The target is 4-hydroxybenzoyl-CoA thioesterase from Sutterellaceae.

Target sequence: MPTPISQEFIWSARVYFEDTDAGGVVYHASYLKFFERARTEFLRSLGWSQNALLEMKTCAFVVSDLSIQFKRPAKLDDELEIRSTLKSLRRASFVFDQRAYKGETLMTAAEVRVVCIDPLKGVPTAIPSPIFETIEKLLLVNPNATE

Starting nanobody, numbered sequentially along the chain: QVQLVESGGGSVQAGGSLRLSCAASGNTDDIDVMGWFRQAPGKEREGVAALITFIDKAYYADSVKGRFTVSLDNAKNTVYLQMNSLKPEDTALYYCAASEEIWLSSLLPAEQYDYWGQGTQVTVSA

Computed backbone of the complex, before any changes:
Amino acid sequence: MPTPISQEFIWSARVYFEDTDAGGVVYHASYLKFFERARTEFLRSLGWSQNALLEMKTCAFVVSDLSIQFKRPAKLDDELEIRSTLKSLRRASFVFDQRAYKGETLMTAAEVRVVCIDPLKGVPTAIPSPIFETIEKLLLVNPNATE
Amino acid sequence: QVQLVESGGGSVQAGGSLRLSCAASGNTDDIDVMGWFRQAPGKEREGVAALITFIDKAYYADSVKGRFTVSLDNAKNTVYLQMNSLKPEDTALYYCAASEEIWLSSLLPAEQYDYWGQGTQVTVSA
């Protein structure tokens, strides 16, 4: 089975006191915040800041599904590299593969589906064409490739 | 839950044309990608064309680009493959395929697709 070819987006975070328990170990829930910030910066890097998405009034991205595996505990003052790739695309949603690394050590991995919701009606709606086409181009790096 | 039925195959002389049809039925509302594949005797199945249905965007193998055109009739849930300037090397069993989701970096690998038709034979004589 061929492995998907995807572009990797990298965003880094320093672990602060607020992210940890009394022993300086990162709370499991803190990874969700790191991953959310990485997804936010991914969209910003493509031209869609949170303010721009709100002003569109046609799409708000919300998480519909998340699975997460905690491999190794990160600690206070660690620098984590959040590596995000696109895994799949549908009309109203797409999936991130997100991984937090300390150096080359995998700390936590997640798969996150985000769904486009009409902010006025609160129901799923198609991803707006400019956003969809950008995601499509990132996912379909070589749509006609032969091996 | 999706059924695909191909038709329109047949025999034709080199330089001729054929139009294949693929009628989709069942839970077709979530089908976002449709593709055409072919398999010649003794060879592996290869992707020929693909279509992202809701934006009407098509992709083609290099061997057929400029000669084949894929299109969709939403009212009939039918995808077509117009094959022009046919060559003997186009002789194959042609399959329609469909998927609800794009998860590979290319639309031509067979692994991208969940649903398959039975195939229709195309034979091109020299």

Every structure and verdict here comes from scoring predicted complexes, with nothing measured.

## Mutant 1

What does p.Asp32Gln/Ile52Asn/Ser106Met/Glu111Tyr do to the nanobody? Asp32 forms a salt bridge with the target's Arg91, Ile52 rests on its Glu136, Glu111 meets its Pro2, and Ser106 makes only glancing contact.

The mutant ranks far worse and yields no reliable pose, so the cause cannot be traced.

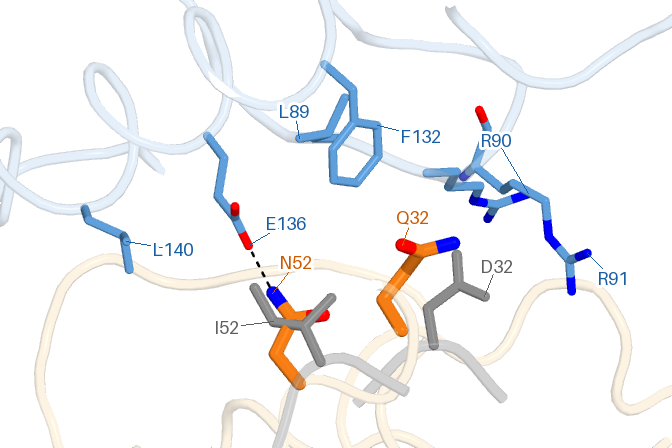
The p.Asp32Gln/Ile52Asn replacements near target Arg91 and Glu136, with old side chains gray, new ones orange and target residues blue. Here and below, any dashes link polar atoms that lie close in one sampled model; the text counts only contacts that most of the models share.

## Mutant 2

How does p.Phe54His/Trp103Arg/Ser105Gly fare? Phe54 lies against target Arg91 and Phe132, Trp103 skims target Lys87 and Ser88, and Ser105 pairs its backbone with target Asn142.

It is far superior by the score and becomes the parent sequence. His54 keeps both contacts, and Arg103 stays peripheral. New backbone hydrogen bonds join Gly105 to target Leu139 and Leu104 to target Lys87, while Glu101 gains a salt bridge with target Arg90. Flexible glycine may help CDR3 settle, though no replacement is tested alone.

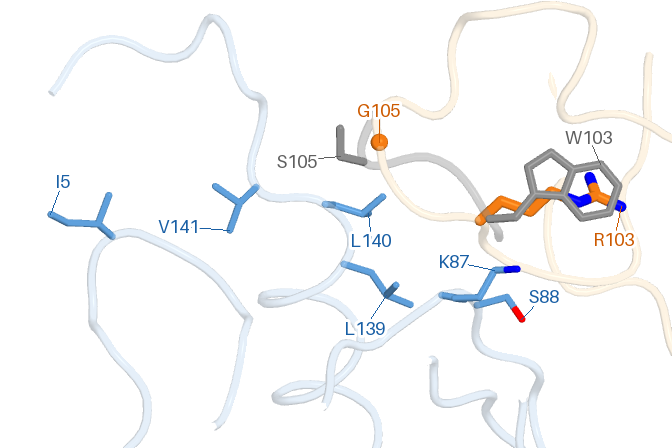
The p.Trp103Arg/Ser105Gly replacements near target Lys87, Ser88 and Leu139.

## Mutant 3

What follows from p.Asp32Lys/Ile52Ala/Leu104Val? Asp32 touches the target's Arg90 and Arg91, Ile52 its Phe132 and Glu136, and Leu104 its Lys87 and Leu139.

This mutant ranks far worse. The pose shifts, Lys32 and Ala52 have no lasting contacts, and Val104 moves to target Pro143. His54 and Ile55 also leave target Phe132, suggesting that CDR2 loses its hold on that helix.

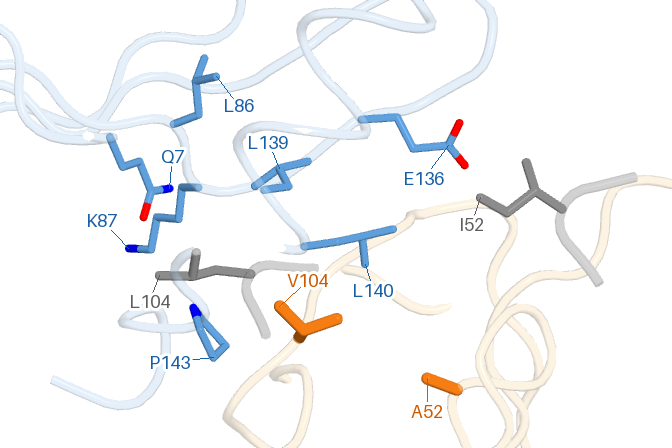
The p.Ile52Ala/Leu104Val replacements near target Lys87, Glu136, Leu139 and Pro143.

## Mutant 4

And p.Asp32Lys/Ile55Ser/Leu104Val? Asp32 and Leu104 start as before, and Ile55 leans on target Phe132.

The score is about level, so the parent sequence stays. Lys32 lies along target Arg91 and Phe132, Ser55 hydrogen-bonds to target Glu136, and Val104 keeps leucine's contacts. Asp30 now pairs with Arg91, but gains may be offset by losses such as Lys57's packing against Glu136.

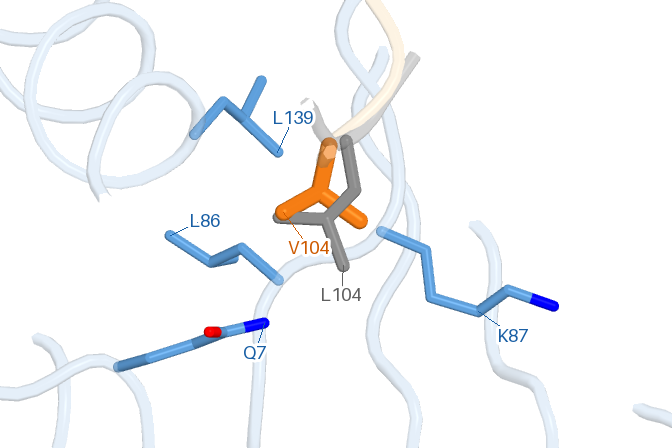
The p.Leu104Val replacement near target Lys87 and Leu139.

## Mutant 5

Where does p.Asp32Glu/Lys57Tyr/Tyr59Trp rank? Asp32 hydrogen-bonds to the backbone of target Arg91. Lys57 and Tyr59 hold target Glu136 by a salt bridge and a hydrogen bond, respectively.

It falls far below the parent sequence. Glu32 moves to target Phe132, Tyr57 rests on target Leu140, and Trp59 only brushes it. Removing both polar links to Glu136 is a plausible cause.

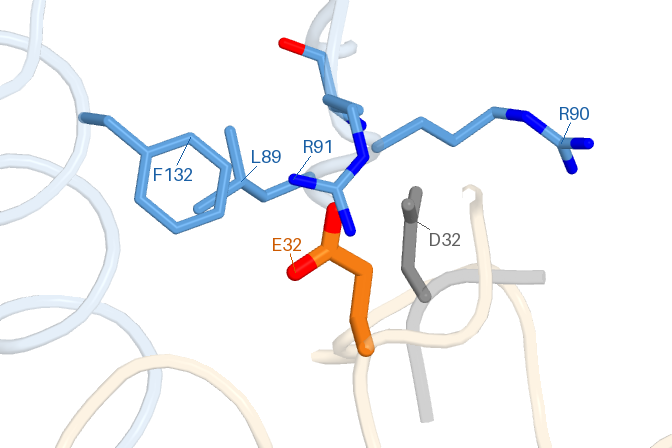
The p.Asp32Glu replacement near target Arg90, Arg91 and Phe132.

## Mutant 6

What comes of p.Glu101Ile/Gly105Asp/Leu107Arg in CDR3? Glu101 bridges the target's Arg90 and Arg113, Gly105 bonds to its Leu139 backbone, and Leu107 covers its Leu140.

The result is far inferior by the score, with no dependable pose. Isoleucine cannot make salt bridges, and the two new charges may suit the leucine patch poorly.

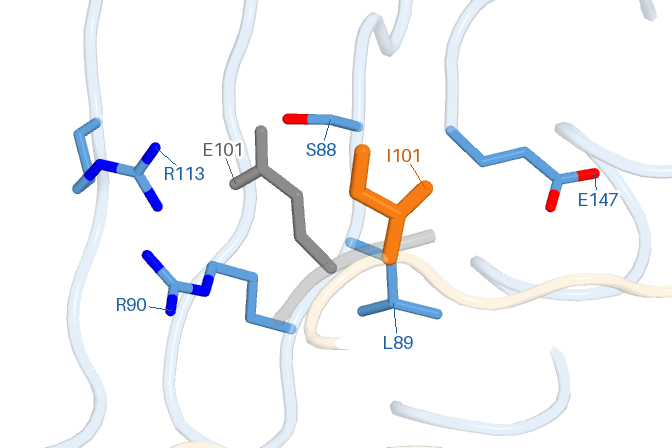
The p.Glu101Ile replacement near target Ser88, Arg90 and Arg113.

## Mutant 7

How does p.His54Phe/Pro109Ala compare? His54 sits against target Arg91 and Phe132, while Pro109 has no regular partner.

It ranks better and is the new parent sequence. Phe54 keeps the same neighbors, Ala109 stays clear of the target, and Ile102 regains target Leu139. The more hydrophobic ring may suit Phe132, or removing proline may relax CDR3.

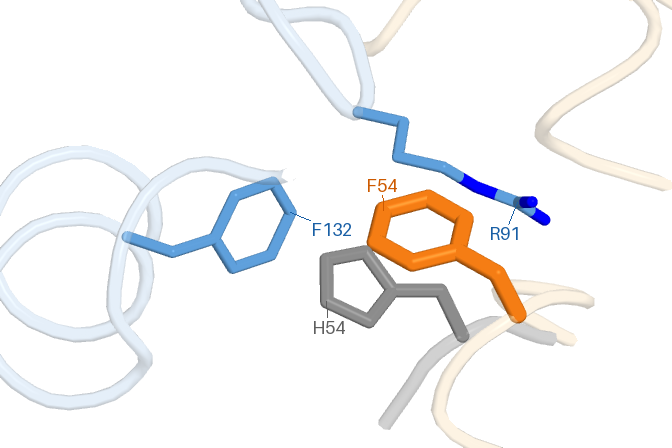
The p.His54Phe replacement near target Arg91 and Phe132.

## Mutant 8

What happens with p.Thr53Ile/Glu101Leu/Ser106Glu? Thr53 grazes target Arg91, and Ser106 hydrogen-bonds to target Asn142. Glu101 bonds with the target's Ser88, Arg90 and Arg113.

By the score, the mutant is inferior. Ile53 remains marginal, Glu106 meets target Pro143, and Leu101 merely rests on Arg90. Packing probably cannot make up for the lost salt bridges and hydrogen bonds.

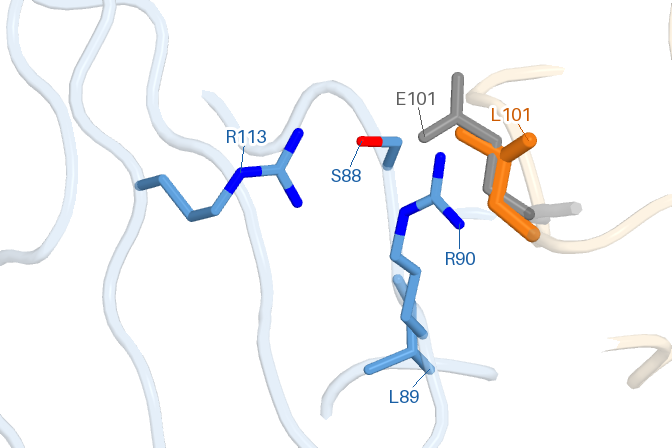
The p.Glu101Leu replacement near target Ser88, Arg90 and Arg113.

## Mutant 9

What about p.Asp32Lys/Ile52Ala/Ile55Ser/Leu104Val? In that order, the old residues touch the target's Arg91, Glu136, Phe132 and Leu139.

The combination ranks better and takes over as the parent sequence. In a shifted pose, Val104 nestles among target Pro4, Ile5, Ser6, Lys87 and Leu139. Lys32 reaches Arg91 and Phe132, and Asp30 forms a salt bridge with Arg91. Ala52 makes little contact, and Ser55 hydrogen-bonds to Glu136 as Lys57 lets go. Subsets of these replacements bring no gain in mutants 3 and 4, so the benefit probably depends on the whole set or on the Phe54/Ala109 background.

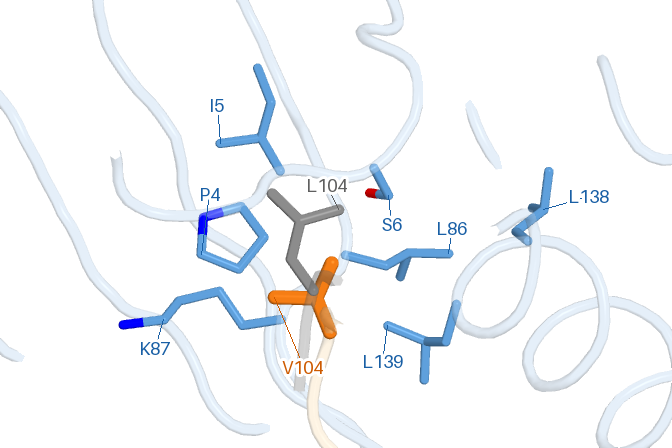
The p.Leu104Val replacement near target Pro4, Ile5, Ser6, Lys87 and Leu139.

## Mutant 10

What is the effect of p.Tyr59Ile/Glu100Val/Glu101Ser/Val104Ile? Tyr59 skims target Leu140, both glutamates pair with target Arg90, and Val104 occupies the site beside target Leu139.

The mutant ranks far worse, and its placement is uncertain. Stripping two acids from a positively charged patch is a likely contributor.

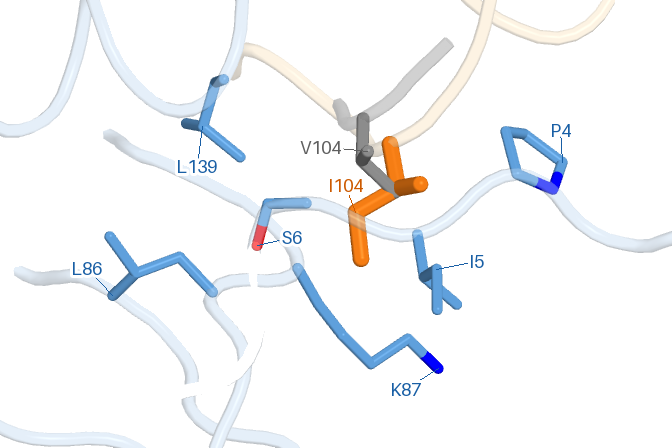
The p.Val104Ile replacement laid onto the parent's pose, near target Pro4, Lys87 and Leu139.

## Mutant 11

How is p.Val104Phe/Ser106Thr scored? Val104 lies between the target's N-terminal segment and its Leu139, while Ser106 has no consistent contact.

The ranking is essentially unchanged, and the parent sequence is kept. Phe104 retains most of valine's neighbors and the backbone bond to target Lys87, while Thr106 brushes target Asn142. The site apparently accepts a larger hydrophobic group without rewarding it.

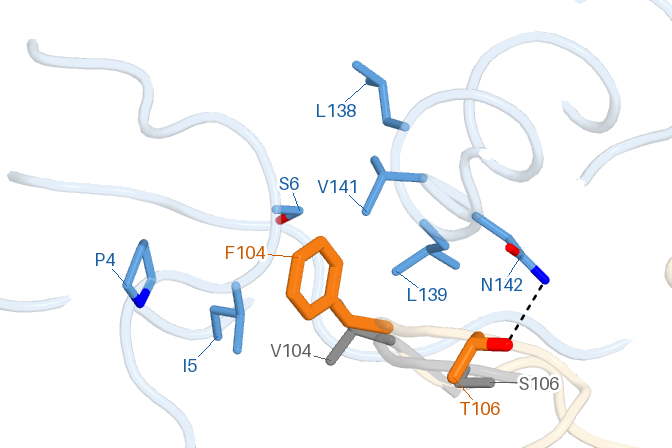
The p.Val104Phe/Ser106Thr replacements near target Pro4, Leu139 and Asn142.

## Mutant 12

Where does p.Ala52Ser/Phe54Leu/Tyr59Thr/Glu100Asp land? Ala52 and Tyr59 lightly touch target Leu140. Phe54 spans the target's Ser129, Phe132, Glu133 and Glu136, and Glu100 pairs with its Arg90.

It proves far inferior by the score. Ser52 gains a hydrogen bond to Glu136 and Thr59 meets target Pro143, but Leu54 keeps only Phe132 and Asp100 loses the salt bridge. Ring area and acid reach may both matter.

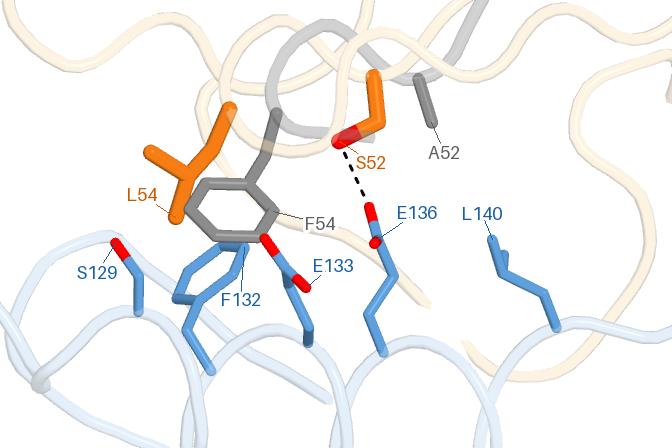
The p.Ala52Ser/Phe54Leu replacements near target Ser129, Phe132, Glu133 and Glu136.

## Mutant 13

What does p.Lys32Gln/Leu107Ser bring? Lys32 rests on target Arg91 and Phe132, and Leu107 on target Leu140.

The two sequences rank about equally, so the parent stays. Gln32 keeps both contacts, suggesting that a positive charge is unnecessary here. Ser107 scarcely reaches Leu140, a loss perhaps balanced by new backbone bonds from Gly105 to target Leu139 and Val141.

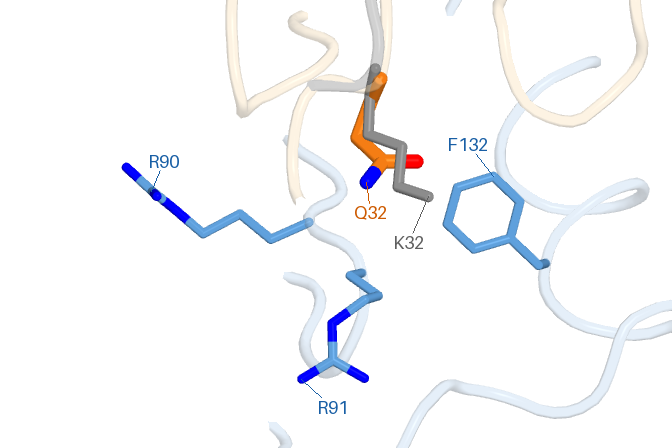
The p.Lys32Gln replacement near target Arg91 and Phe132.

## Mutant 14

How does p.Tyr59Leu/Ile102Leu/Val104Met/Gly105Tyr perform? Ile102 and Val104 pair their backbones with target Leu89 and Lys87, and both touch target Leu139. Tyr59 and Gly105 make only faint contacts.

It ranks far worse, and no trustworthy pose emerges. Tyrosine may crowd the loop at 105, or the altered branching at 102 may fit poorly.

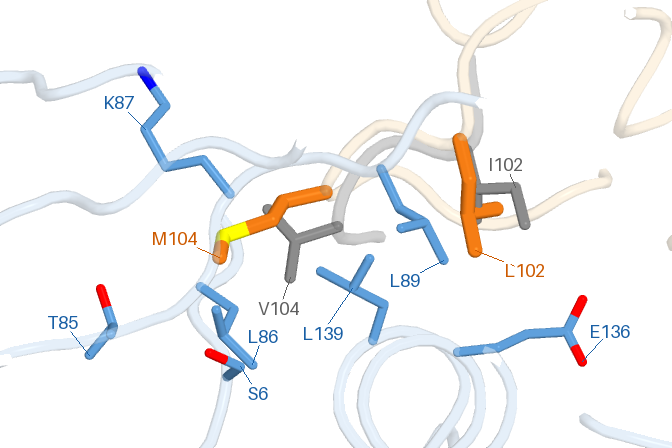
The p.Ile102Leu/Val104Met replacements laid onto the parent's pose, near target Lys87, Leu89 and Leu139.

## Mutant 15

What results from p.Asp30Val/Gly105Lys? Asp30 forms a salt bridge with the target's Arg91, and Gly105 lies lightly against its Pro4, Leu139 and Asn142.

The score puts it far behind the parent sequence. Val30 only grazes Arg91, Lys105 finds no stable partner, and Val104 loses target Pro4 and Ile5. Both the missing charge pair and a disturbed CDR3 could contribute.

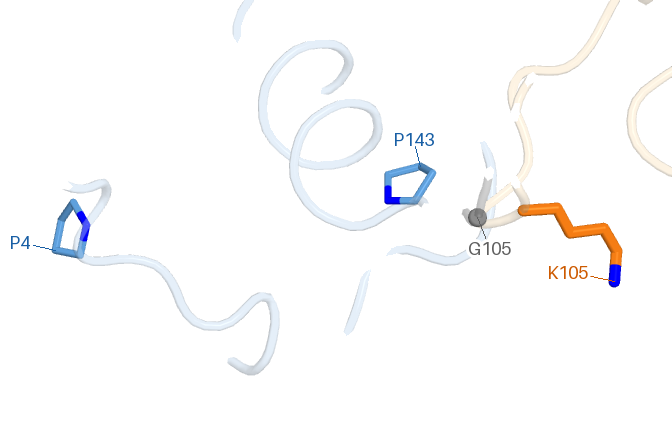
The p.Gly105Lys replacement near target Pro4 and Pro143.

## Mutant 16

And p.Asp30Asn/Ala58Trp/Ile102Arg/Val104Leu? Asp30 pairs with target Arg91, Ala58 has no settled contact, Ile102 sits against target Leu89, Glu136 and Leu139, and Val104 also touches Leu139.

This mutant is far inferior by the score and cannot be placed with confidence. Arginine between two leucines is a probable liability, as is neutralizing Asp30.

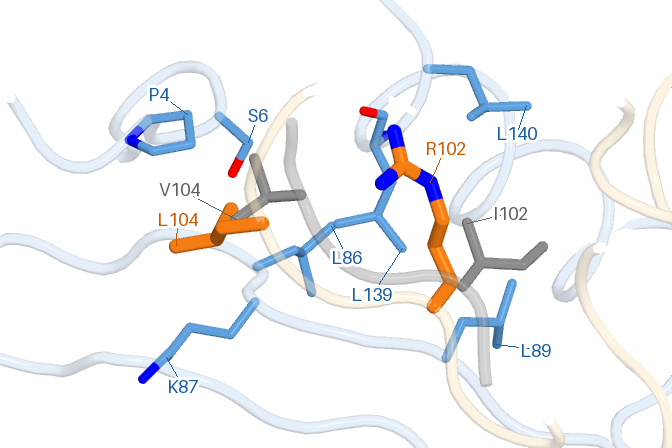
The p.Ile102Arg/Val104Leu replacements laid onto the parent's pose, near target Lys87, Leu89 and Leu139.

## What does this target want from a binder?

Mutant 9 is the best overall and ranks far better than the start, with a confidently predicted interface. It carries p.Asp32Lys/Ile52Ala/Ile55Ser/Trp103Arg/Leu104Val/Ser105Gly/Pro109Ala.

Its sequence: QVQLVESGGGSVQAGGSLRLSCAASGNTDDIKVMGWFRQAPGKEREGVAALATFSDKAYYADSVKGRFTVSLDNAKNTVYLQMNSLKPEDTALYYCAASEEIRVGSLLAAEQYDYWGQGTQVTVSA

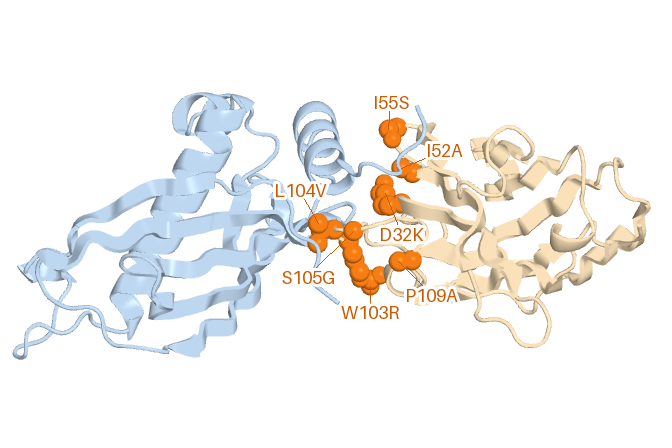
The final complex, with the target pale blue, the binder pale orange and side chains that differ from the start as orange spheres.

The predictions favor a CDR3 whose backbone pairs with the target's strand at Lys87 and Leu89. Hydrophobic side chains beside target Leu139 support it: isoleucine at binder position 102, and valine or phenylalanine at 104, followed by glycine at 105.

They also favor acids facing the target's arginines, with Asp30 at Arg91, Glu100 at Arg90, and Glu101 at Arg90 and Arg113. Along the target's helix, the preferred arrangement has the binder's Phe54 against Phe132 and its Ser55 bonded to Glu136. Binder position 32 takes lysine or glutamine in this pose, and 107 appears tolerant of serine.

Changes to avoid are neutralizing those acids, shortening Glu100, losing the ring at 54, putting a charge at 102, and adding bulk or charge at 105. Each appears only alongside other replacements, so these cautions remain inferences from predicted rankings.